# A nanobody against a chitin-binding domain

One aspartate supplies the only acidic side chain at this site on the chitin-binding type-2 domain-containing protein of *Gongylonema pulchrum*. Around it, short strands and loops present a mix of polar and hydrophobic residues.

Target sequence: MFLGVPNIASQTIDSSIVCQQARVISDDVCKEPNGTFPVPDDCHKFIQCSNGHANMMPCAPGTFYDEKTKLCDHMTNAPPTCK

Starting nanobody: QVQLQESGGGLEQPGGSLRLSCATSGVTGIINMFGWYRQAPGKQRELVATFLGDDRIYYADFVEGRFTISRDNAKNTVYLQMNGLRPEDTAVYYCHAHILDRSRDLIDQYWGQGTQVTVSS

Computed backbone of the complex, before any changes:
């Protein structure tokens, strides 16, 4: 969370959709309580579910999330849809 | 339980050399990535060099052959030999490991606390 603003009134209850940069993902993407899943529009990240809670996790720069191995791998192995 | 401990940072002169070390402990899974990132003031953390799976190695373009990554599997340690240091290499260098925990189908990422490398004239 960035800071530097006072705790605004009730509109700060923007936990619904506050982050324009960090995409808030719903826990509904966790089909299993634990595991990793692809991010549809970003092959350089993956969704990691831990105890039913979804977190968006980056692969290291220059790598992508390989759905088949559930590992981050170097772009030389990336499919054409992953740039 | 997995811990990454960095060492080897410090102050160097342009053209000098420095060797960073990162030891791991508590690893029970498969290390998928094991390497080094850096972050200079006001910049985003960027990859320097890393092992990928078996024996594949990736170097960022700015390395330009000056740095060499190596590892000692018996010590679970990764090294970054930095030669030809330049002022623009000044940054906090972070050890990074990406470990597959197959018992829980999770990928866990671990970062060291960072070690400062400062290159001045």
């Amino acid at each position: 969370m960035f800071l530097g603003v006072p705790n605004i009134a009730s509109q700060t209850i923007d936990s619904s959709i506050v982050c324009q940069q960090a995409r808030v993902i719903s826990d509904d993407v966790c089909k299993e309580p634990n595991g990793t899943f692809p991010v549809p529009d970003d092959c350089h990240k993956f969704i990691q579910c831990s105890n039913g809670h979804a977190n968006m996790m980056p692969c290291a720069p220059g790598t992508f999330y390989d759905e088949k191995t559930k590992l981050c791998d170097h772009m030389t192995n990336a499919p054409p849809t992953c740039k | 339980q997995v811990q990454l401990q960095e060492s080897g940072g410090g102050l160097e002169q342009p053209g000098g050399s420095l060797r960073l070390s990162c030891a791991t402990s508590g690893v029970t899974g498969i290390i998928n990535m094991f390497g080094w990132y850096r972050q200079a003031p006001g910049k985003q953390r960027e990859l320097v060099a890393t092992f990928l799976g078996d024996d594949r190695i990736y170097y960022a373009d700015f390395v330009e052959g000056r740095f060499t990554i190596s590892r000692d599997n018996a010590k679970n340690t990764v090294y970054l030999q930095m030669n030809g240091l330049r002022p623009e290499d000044t940054a906090v260098y972070y050890c990074h490991a990406h470990i597959l925990d197959r018992s829980r189908d999770l990928i866990d990422q671990y970062w060291g606390q960072g070690t400062q490398v400062t290159v001045s004239s």

All structures and effects on binding here are computed by a predictive model, not measured. Numbering runs sequentially along each chain, without an antibody scheme. Each candidate makes substitutions in the binder and is compared with the incumbent, the best design so far.

## The charged contact and the hydrophobic patch

What does R56S do, given that the binder's Arg56, in CDR2, forms a salt bridge with the target's Asp73?

Prediction: The candidate scores below the starting design, and the model cannot place it reliably. Serine is short and uncharged, so losing the salt bridge is the likely cause.

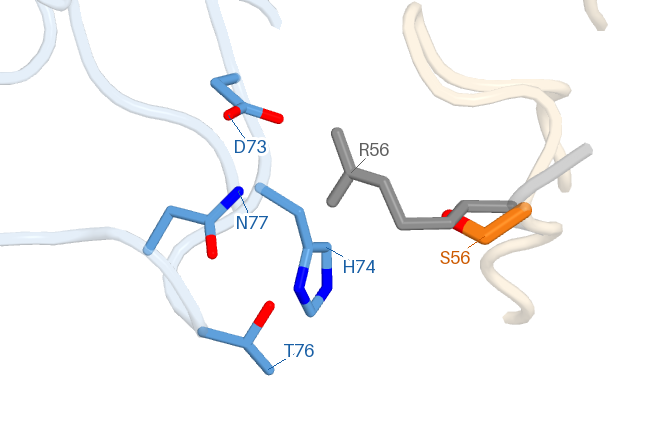
R56S near the target's Asp73 and His74, with the old side chain gray, the new one orange and target residues blue. Each close-up shows one of several predicted models, with close polar atoms joined by dashes; the text goes by what most predictions agree on, which may be fewer bonds.

What about Y58R with L106F? The binder's Tyr58 (CDR2) rests against the target's His74, and its Leu106 (CDR3) against Gln48.

Prediction: The pair comes out behind, with no dependable binding position. Either trading a ring for a flexible charge or enlarging the leucine could be responsible.

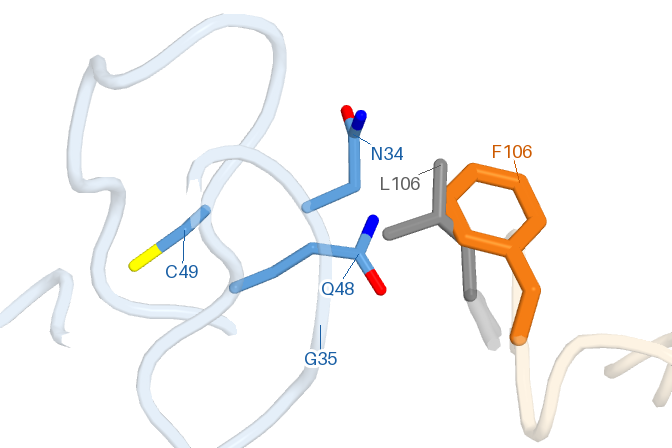
L106F beside the target's Asn34, Gly35 and Gln48.

How does I107R fare? The binder's Ile107, in CDR3, lies against the target's Thr36, Phe46 and Leu71, and makes a backbone hydrogen bond to Gln48.

Prediction: It is expected to reduce affinity, and the binder's placement becomes uncertain. A long, charged side chain probably suits this largely hydrophobic patch less well than compact isoleucine.

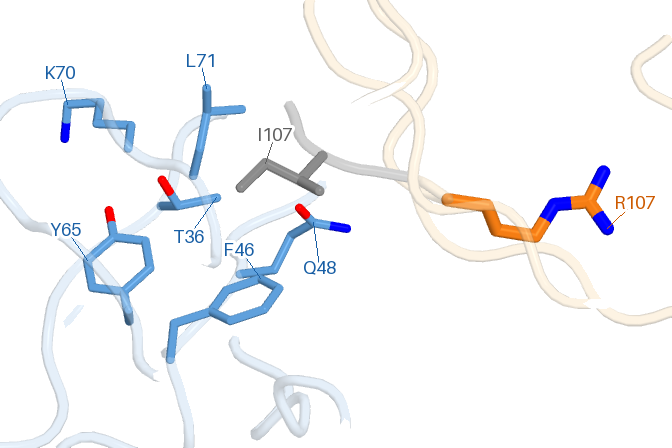
I107R among the target's Thr36, Phe46, Gln48 and Leu71.

What follows from N32I and D105V? The binder's Asn32 (CDR1) touches the target's Leu71, while its Asp105 (CDR3) grazes Gly35 and Thr36.

Prediction: This candidate scores below the incumbent and yields no trustworthy complex. Both substitutions turn a polar side chain into a branched hydrophobic one, and their effects cannot be separated.

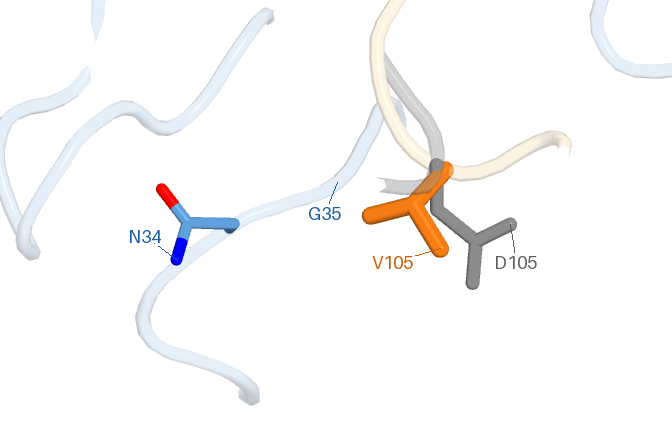
D105V near the target's Asn34 and Gly35.

And N32S with R56P, replacing the binder residues that meet the target's Leu71 and Asp73, respectively?

Prediction: It comes out behind, without a settled orientation, so the starting design stays. Proline cannot form the salt bridge and restricts the backbone, which may suffice to explain the loss.

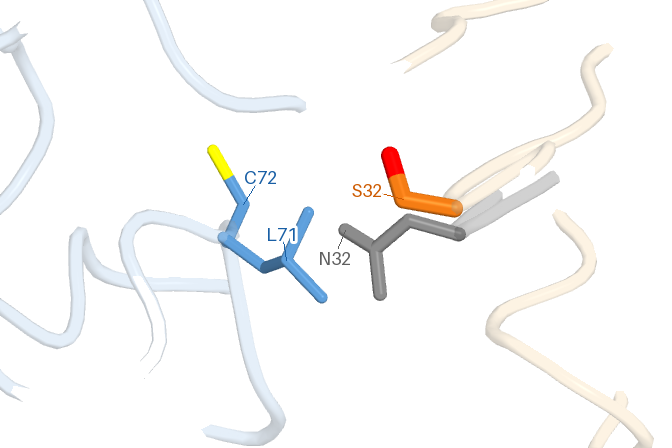
N32S beside the target's Leu71 and Cys72.

## The edges of CDR2 and CDR3

What happens with L52I and R104T? The binder's Leu52 (CDR2) only brushes the target's His74, and its Arg104 (CDR3) skims Asn34, Gly35 and Ser50.

Prediction: The candidate scores far above the start and becomes the incumbent. Ile52 sits against the target's Asp73 and His74, while Thr104 remains peripheral. The binder's Tyr58 gains a hydrogen bond to the target's Asn77, and its Leu106 reaches Ser50. Isoleucine branches nearer the backbone and may seat CDR2 better, though this pair alone cannot assign credit.

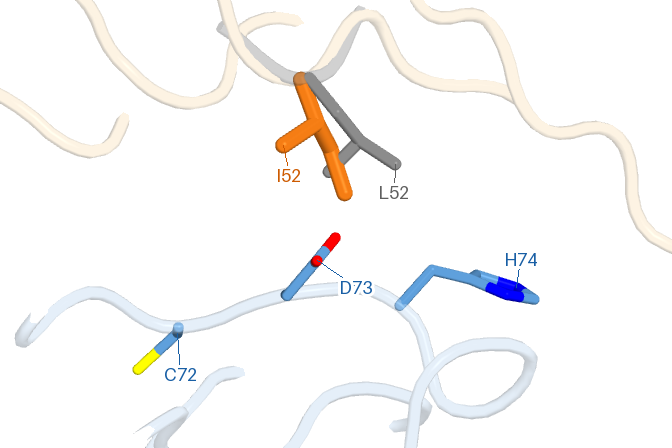
L52I against the target's Cys72, Asp73 and His74.

Where do R56L and T104L lead? The binder's Arg56 pairs with the target's Asp73, and its Thr104 lies lightly by Asn34 and Gly35.

Prediction: They are expected to reduce affinity sharply, and no reliable complex emerges. Leucine cannot complement the aspartate's charge, making position 56 the likelier culprit.

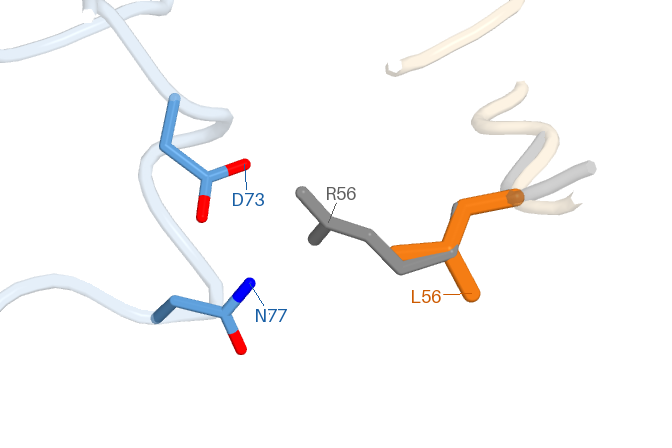
R56L near the target's Asp73 and Asn77.

What does L106F do alone, now that the binder's Leu106 touches the target's Gln48 and Ser50?

Prediction: It scores below the incumbent. Phe106 keeps those partners and adds the target's Asn34 and Cys49, so lost contact is not the explanation. The rigid ring may simply fit less comfortably.

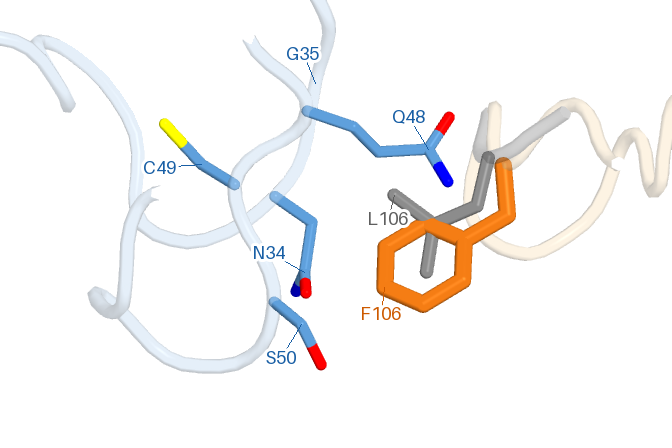
L106F among the target's Asn34, Gln48, Cys49 and Ser50.

How about D105S, where the binder's aspartate is at the fringe of the target's Gly35 and Thr36?

Prediction: The substitution is expected to enhance affinity and is carried forward. Ser105 is just as peripheral, but the binder's His98 now meets the target's Phe46. Shedding an unpaired charge or some bulk may let CDR3 settle better.

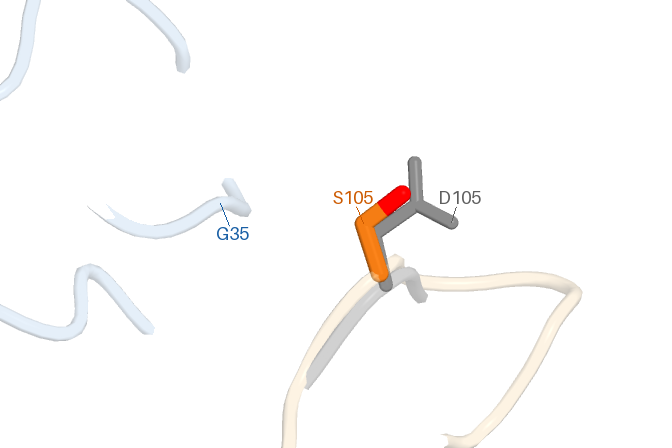
D105S beside the target's Gly35.

## Around the target's Leu71, Asp73 and His74

What comes of I52T with R56S? The binder's Ile52 leans on the target's Asp73 and His74, and its Arg56 supplies the salt bridge.

Prediction: The candidate comes out far behind and cannot be positioned with confidence. R56S was already unfavorable alone, and polar threonine may also weaken the neighboring packing.

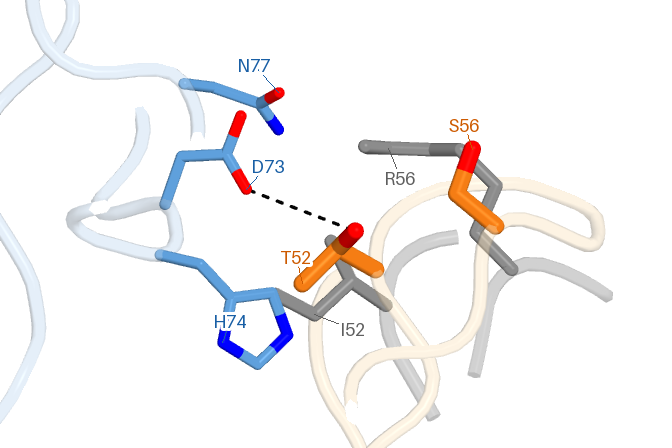
I52T and R56S near the target's Asp73, His74 and Asn77.

What of Y58L with L106Y? The binder's Tyr58 touches the target's His74 and Thr76 and hydrogen-bonds to Asn77, while its Leu106 meets Gln48 and Ser50.

Prediction: This pair scores far below the incumbent, its orientation unresolved. Position 58 loses its ring and hydroxyl, while position 106 again receives an aromatic side chain. Either could contribute.

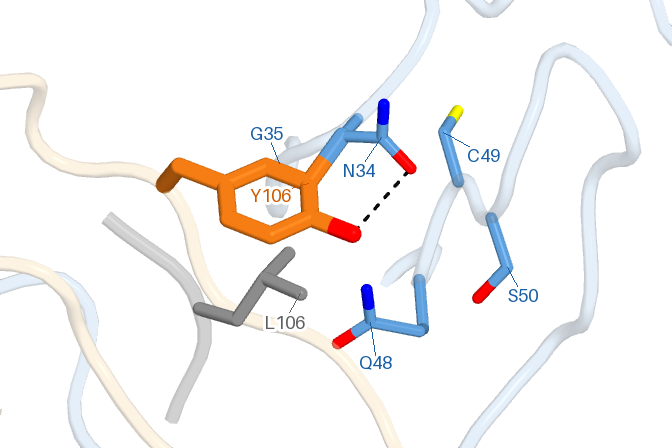
L106Y beside the target's Asn34, Gln48 and Ser50.

How do N32D and Y58W compare? The binder's Asn32 touches the target's Leu71 and now hydrogen-bonds to the Cys72 backbone; its Tyr58 engages His74, Thr76 and Asn77.

Prediction: Together they are expected to reduce affinity greatly. Asp32 stays by the target's Leu71 but loses the hydrogen bond, plausibly because it lacks an amide donor. Trp58 touches and hydrogen-bonds to the target's His74, giving up Thr76 and Asn77. The binder's Trp111 gains the target's Pro61, but its Ile52 loses His74 and its Ile107 loses Leu71, suggesting a shifted fit.

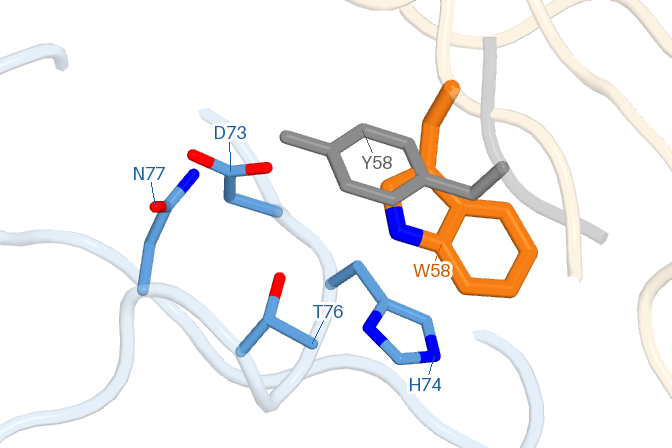
Y58W among the target's His74, Thr76 and Asn77.

What about M33N and I52Y? The binder's Met33 (CDR1) lies against the target's Thr63, and its Ile52 against Asp73 and His74.

Prediction: The candidate comes out well behind, with no credible placement. Asparagine may be too short and polar to replace methionine, or tyrosine too large for its space.

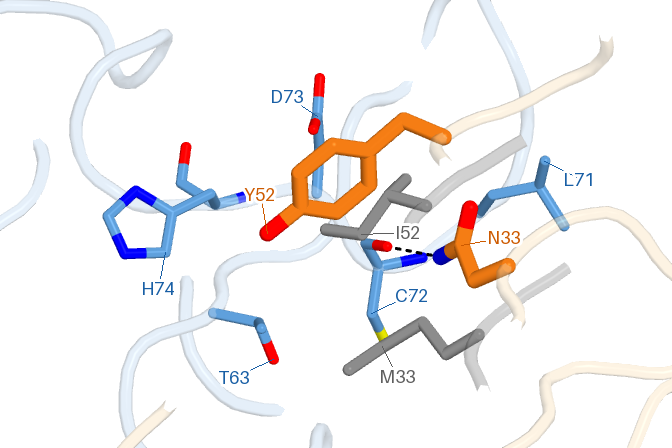
M33N and I52Y near the target's Thr63, Asp73 and His74.

Does L100V matter? The binder's Leu100 (CDR3) touched the target's Leu71 at the start, but has no consistent partner in the incumbent.

Prediction: It scores about level, and the incumbent stays. Val100 meets the target's Leu71, and the binder's Thr104 meets Asn34. These gains may be offset as the binder's Asn32 loses its hydrogen bond to the target's Cys72, its His98 leaves Phe46 and its Gln109 leaves Ala60.

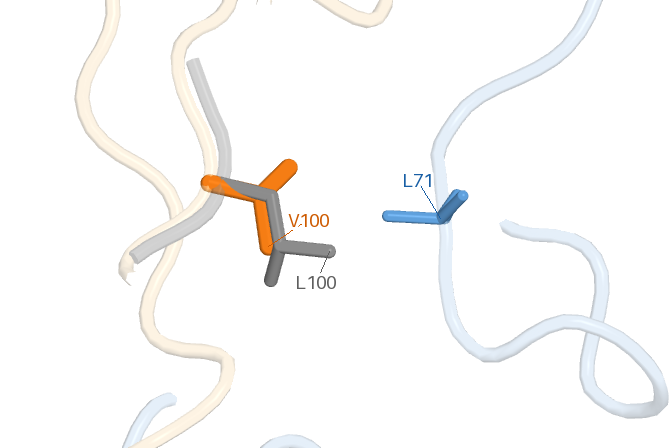
L100V beside the target's Leu71.

What does I52L do, restoring the binder's original leucine where isoleucine contacts the target's Asp73 and His74?

Prediction: The reversal scores far below the incumbent. Leu52 only grazes those residues, the binder's Tyr58 loses its hydrogen bond to the target's Asn77, and its His98 loses Phe46. Since the side chains are isomers, shape is the likely reason, and L52I probably contributed much of the earlier gain.

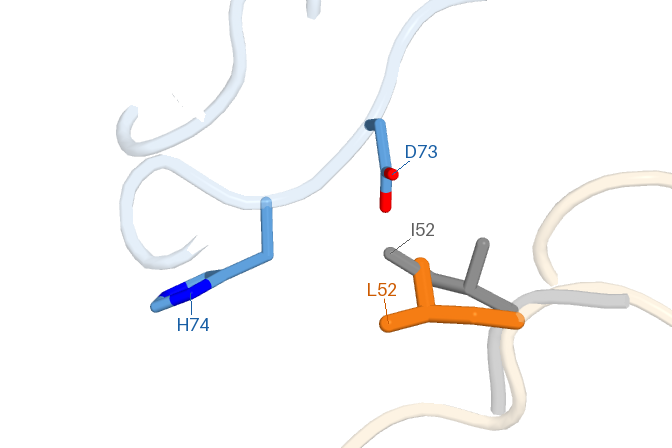
I52L beside the target's Asp73 and His74.

## CDR3 along the target's strands

What results from S105A with I107R? The binder's Ser105 skims the target's Gly35 and Thr36; its Ile107 contacts Phe46 and Leu71, with a backbone hydrogen bond to Gln48.

Prediction: A large reduction in affinity is expected. Ala105 remains marginal. Arg107 keeps the target's Phe46 and the Gln48 bond, touches Thr36 and Lys70, and hydrogen-bonds to the Lys70 backbone, but leaves Leu71. As I107R also lost alone, the new polar contact probably cannot replace hydrophobic packing.

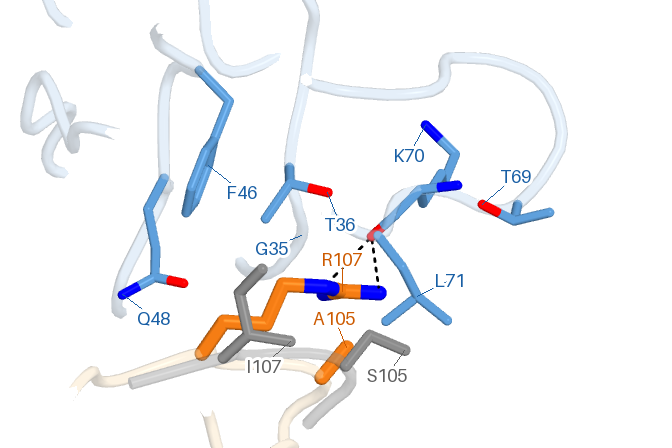
I107R and S105A near the target's Gly35, Phe46, Lys70 and Leu71.

And L100M with L106I? The binder's Leu100 lacks a regular partner, while its Leu106 rests on the target's Gln48 and Ser50.

Prediction: The candidate comes out far behind. Met100 finds no lasting contact and Ile106 keeps the same neighbors, so the contacts do not explain the drop.

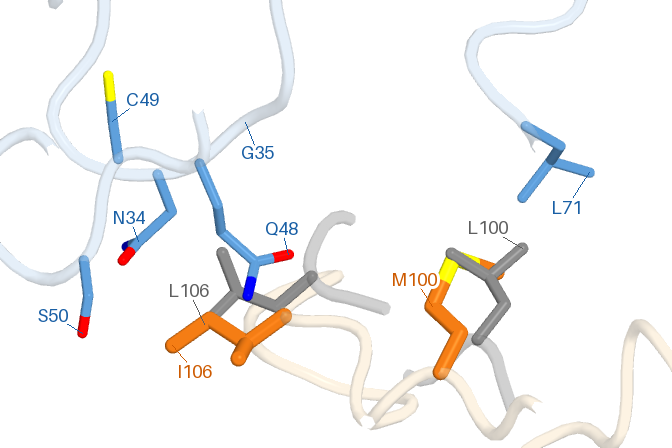
L100M and L106I near the target's Gln48, Ser50 and Leu71.

How does Y58T with H96M fare? The binder's Tyr58 spans the target's His74, Thr76 and Asn77, and its His96 (CDR3) touches Ala60.

Prediction: It scores far below the incumbent, and the complex is uncertain. Threonine probably cannot match tyrosine's reach, although H96M may share the blame.

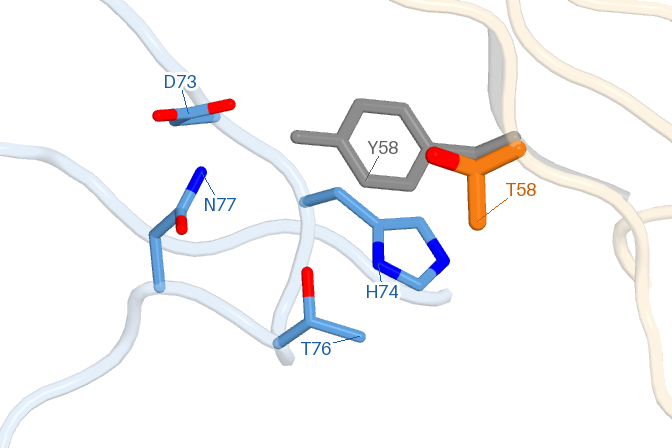
Y58T near the target's His74, Thr76 and Asn77.

What do H98Q and S105G bring? The binder's His98 (CDR3) contacts the target's Phe46 and Cys72, and its Ser105 brushes Gly35 and Thr36.

Prediction: The pair comes out ahead and becomes the incumbent. Gln98 stays against the target's Cys72 and hydrogen-bonds to its backbone, while Gly105 remains peripheral. The binder's Thr104, Leu106 and Trp111 gain the target's Asn34, Gly35 and Ala60, respectively. Its Asn32 loses the Cys72 bond, its Tyr37 leaves Ala60 and its Ile52 leaves Asp73. The new amide or glycine's flexibility could explain the gain.

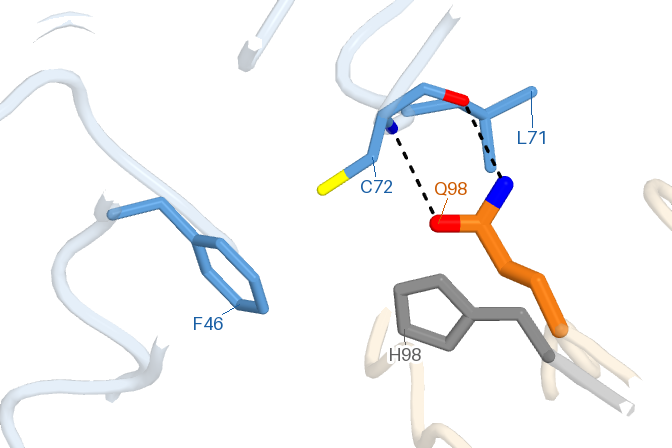
H98Q beside the target's Phe46, Leu71 and Cys72.

## What this target wants

The best design overall carries L52I, H98Q, R104T and D105G. It scores far above the start, with a confidently predicted interface.

Final nanobody: QVQLQESGGGLEQPGGSLRLSCATSGVTGIINMFGWYRQAPGKQRELVATFIGDDRIYYADFVEGRFTISRDNAKNTVYLQMNGLRPEDTAVYYCHAQILDRSTGLIDQYWGQGTQVTVSS

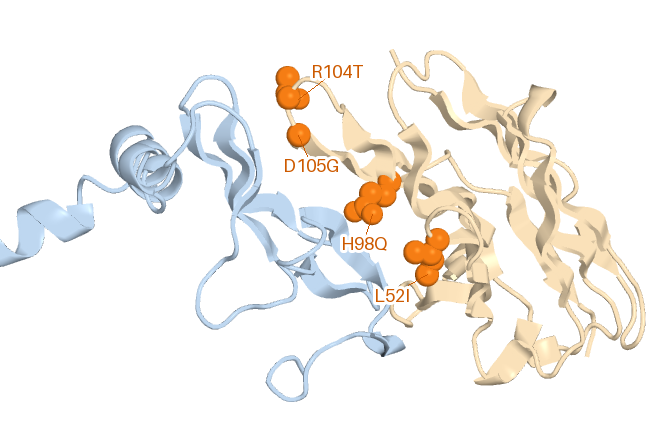
The final complex, with the target pale blue, the binder pale orange and side chains that differ from the start as orange spheres.

In the binder's CDR2, the predictions favor Arg56 opposite the target's Asp73 and Tyr58 against His74, though tyrosine was only replaced alongside other substitutions. They strongly prefer isoleucine to leucine at position 52, even though its direct contacts fade in the final model.

In CDR3, they favor hydrophobic Ile107 against the target's Phe46 and Leu71, with its backbone bonded to Gln48, and Leu106 beside that glutamine. Small, uncharged residues suit binder positions 104 and 105, and Gln98, introduced with Gly105, offers an amide to the target's Cys72 backbone. Position 100 accepts leucine or valine.

The binder's Asn32, Met33 and His96 are worth keeping, on evidence from paired substitutions only. Its framework residues Tyr37 and Trp111 cover the target's Pro61, and its Leu47 meets His74, all untested.

The predictions argue against removing the charge at binder position 56, putting arginine at 107 or placing an aromatic ring at 106. Extra contacts alone do not make a design score higher.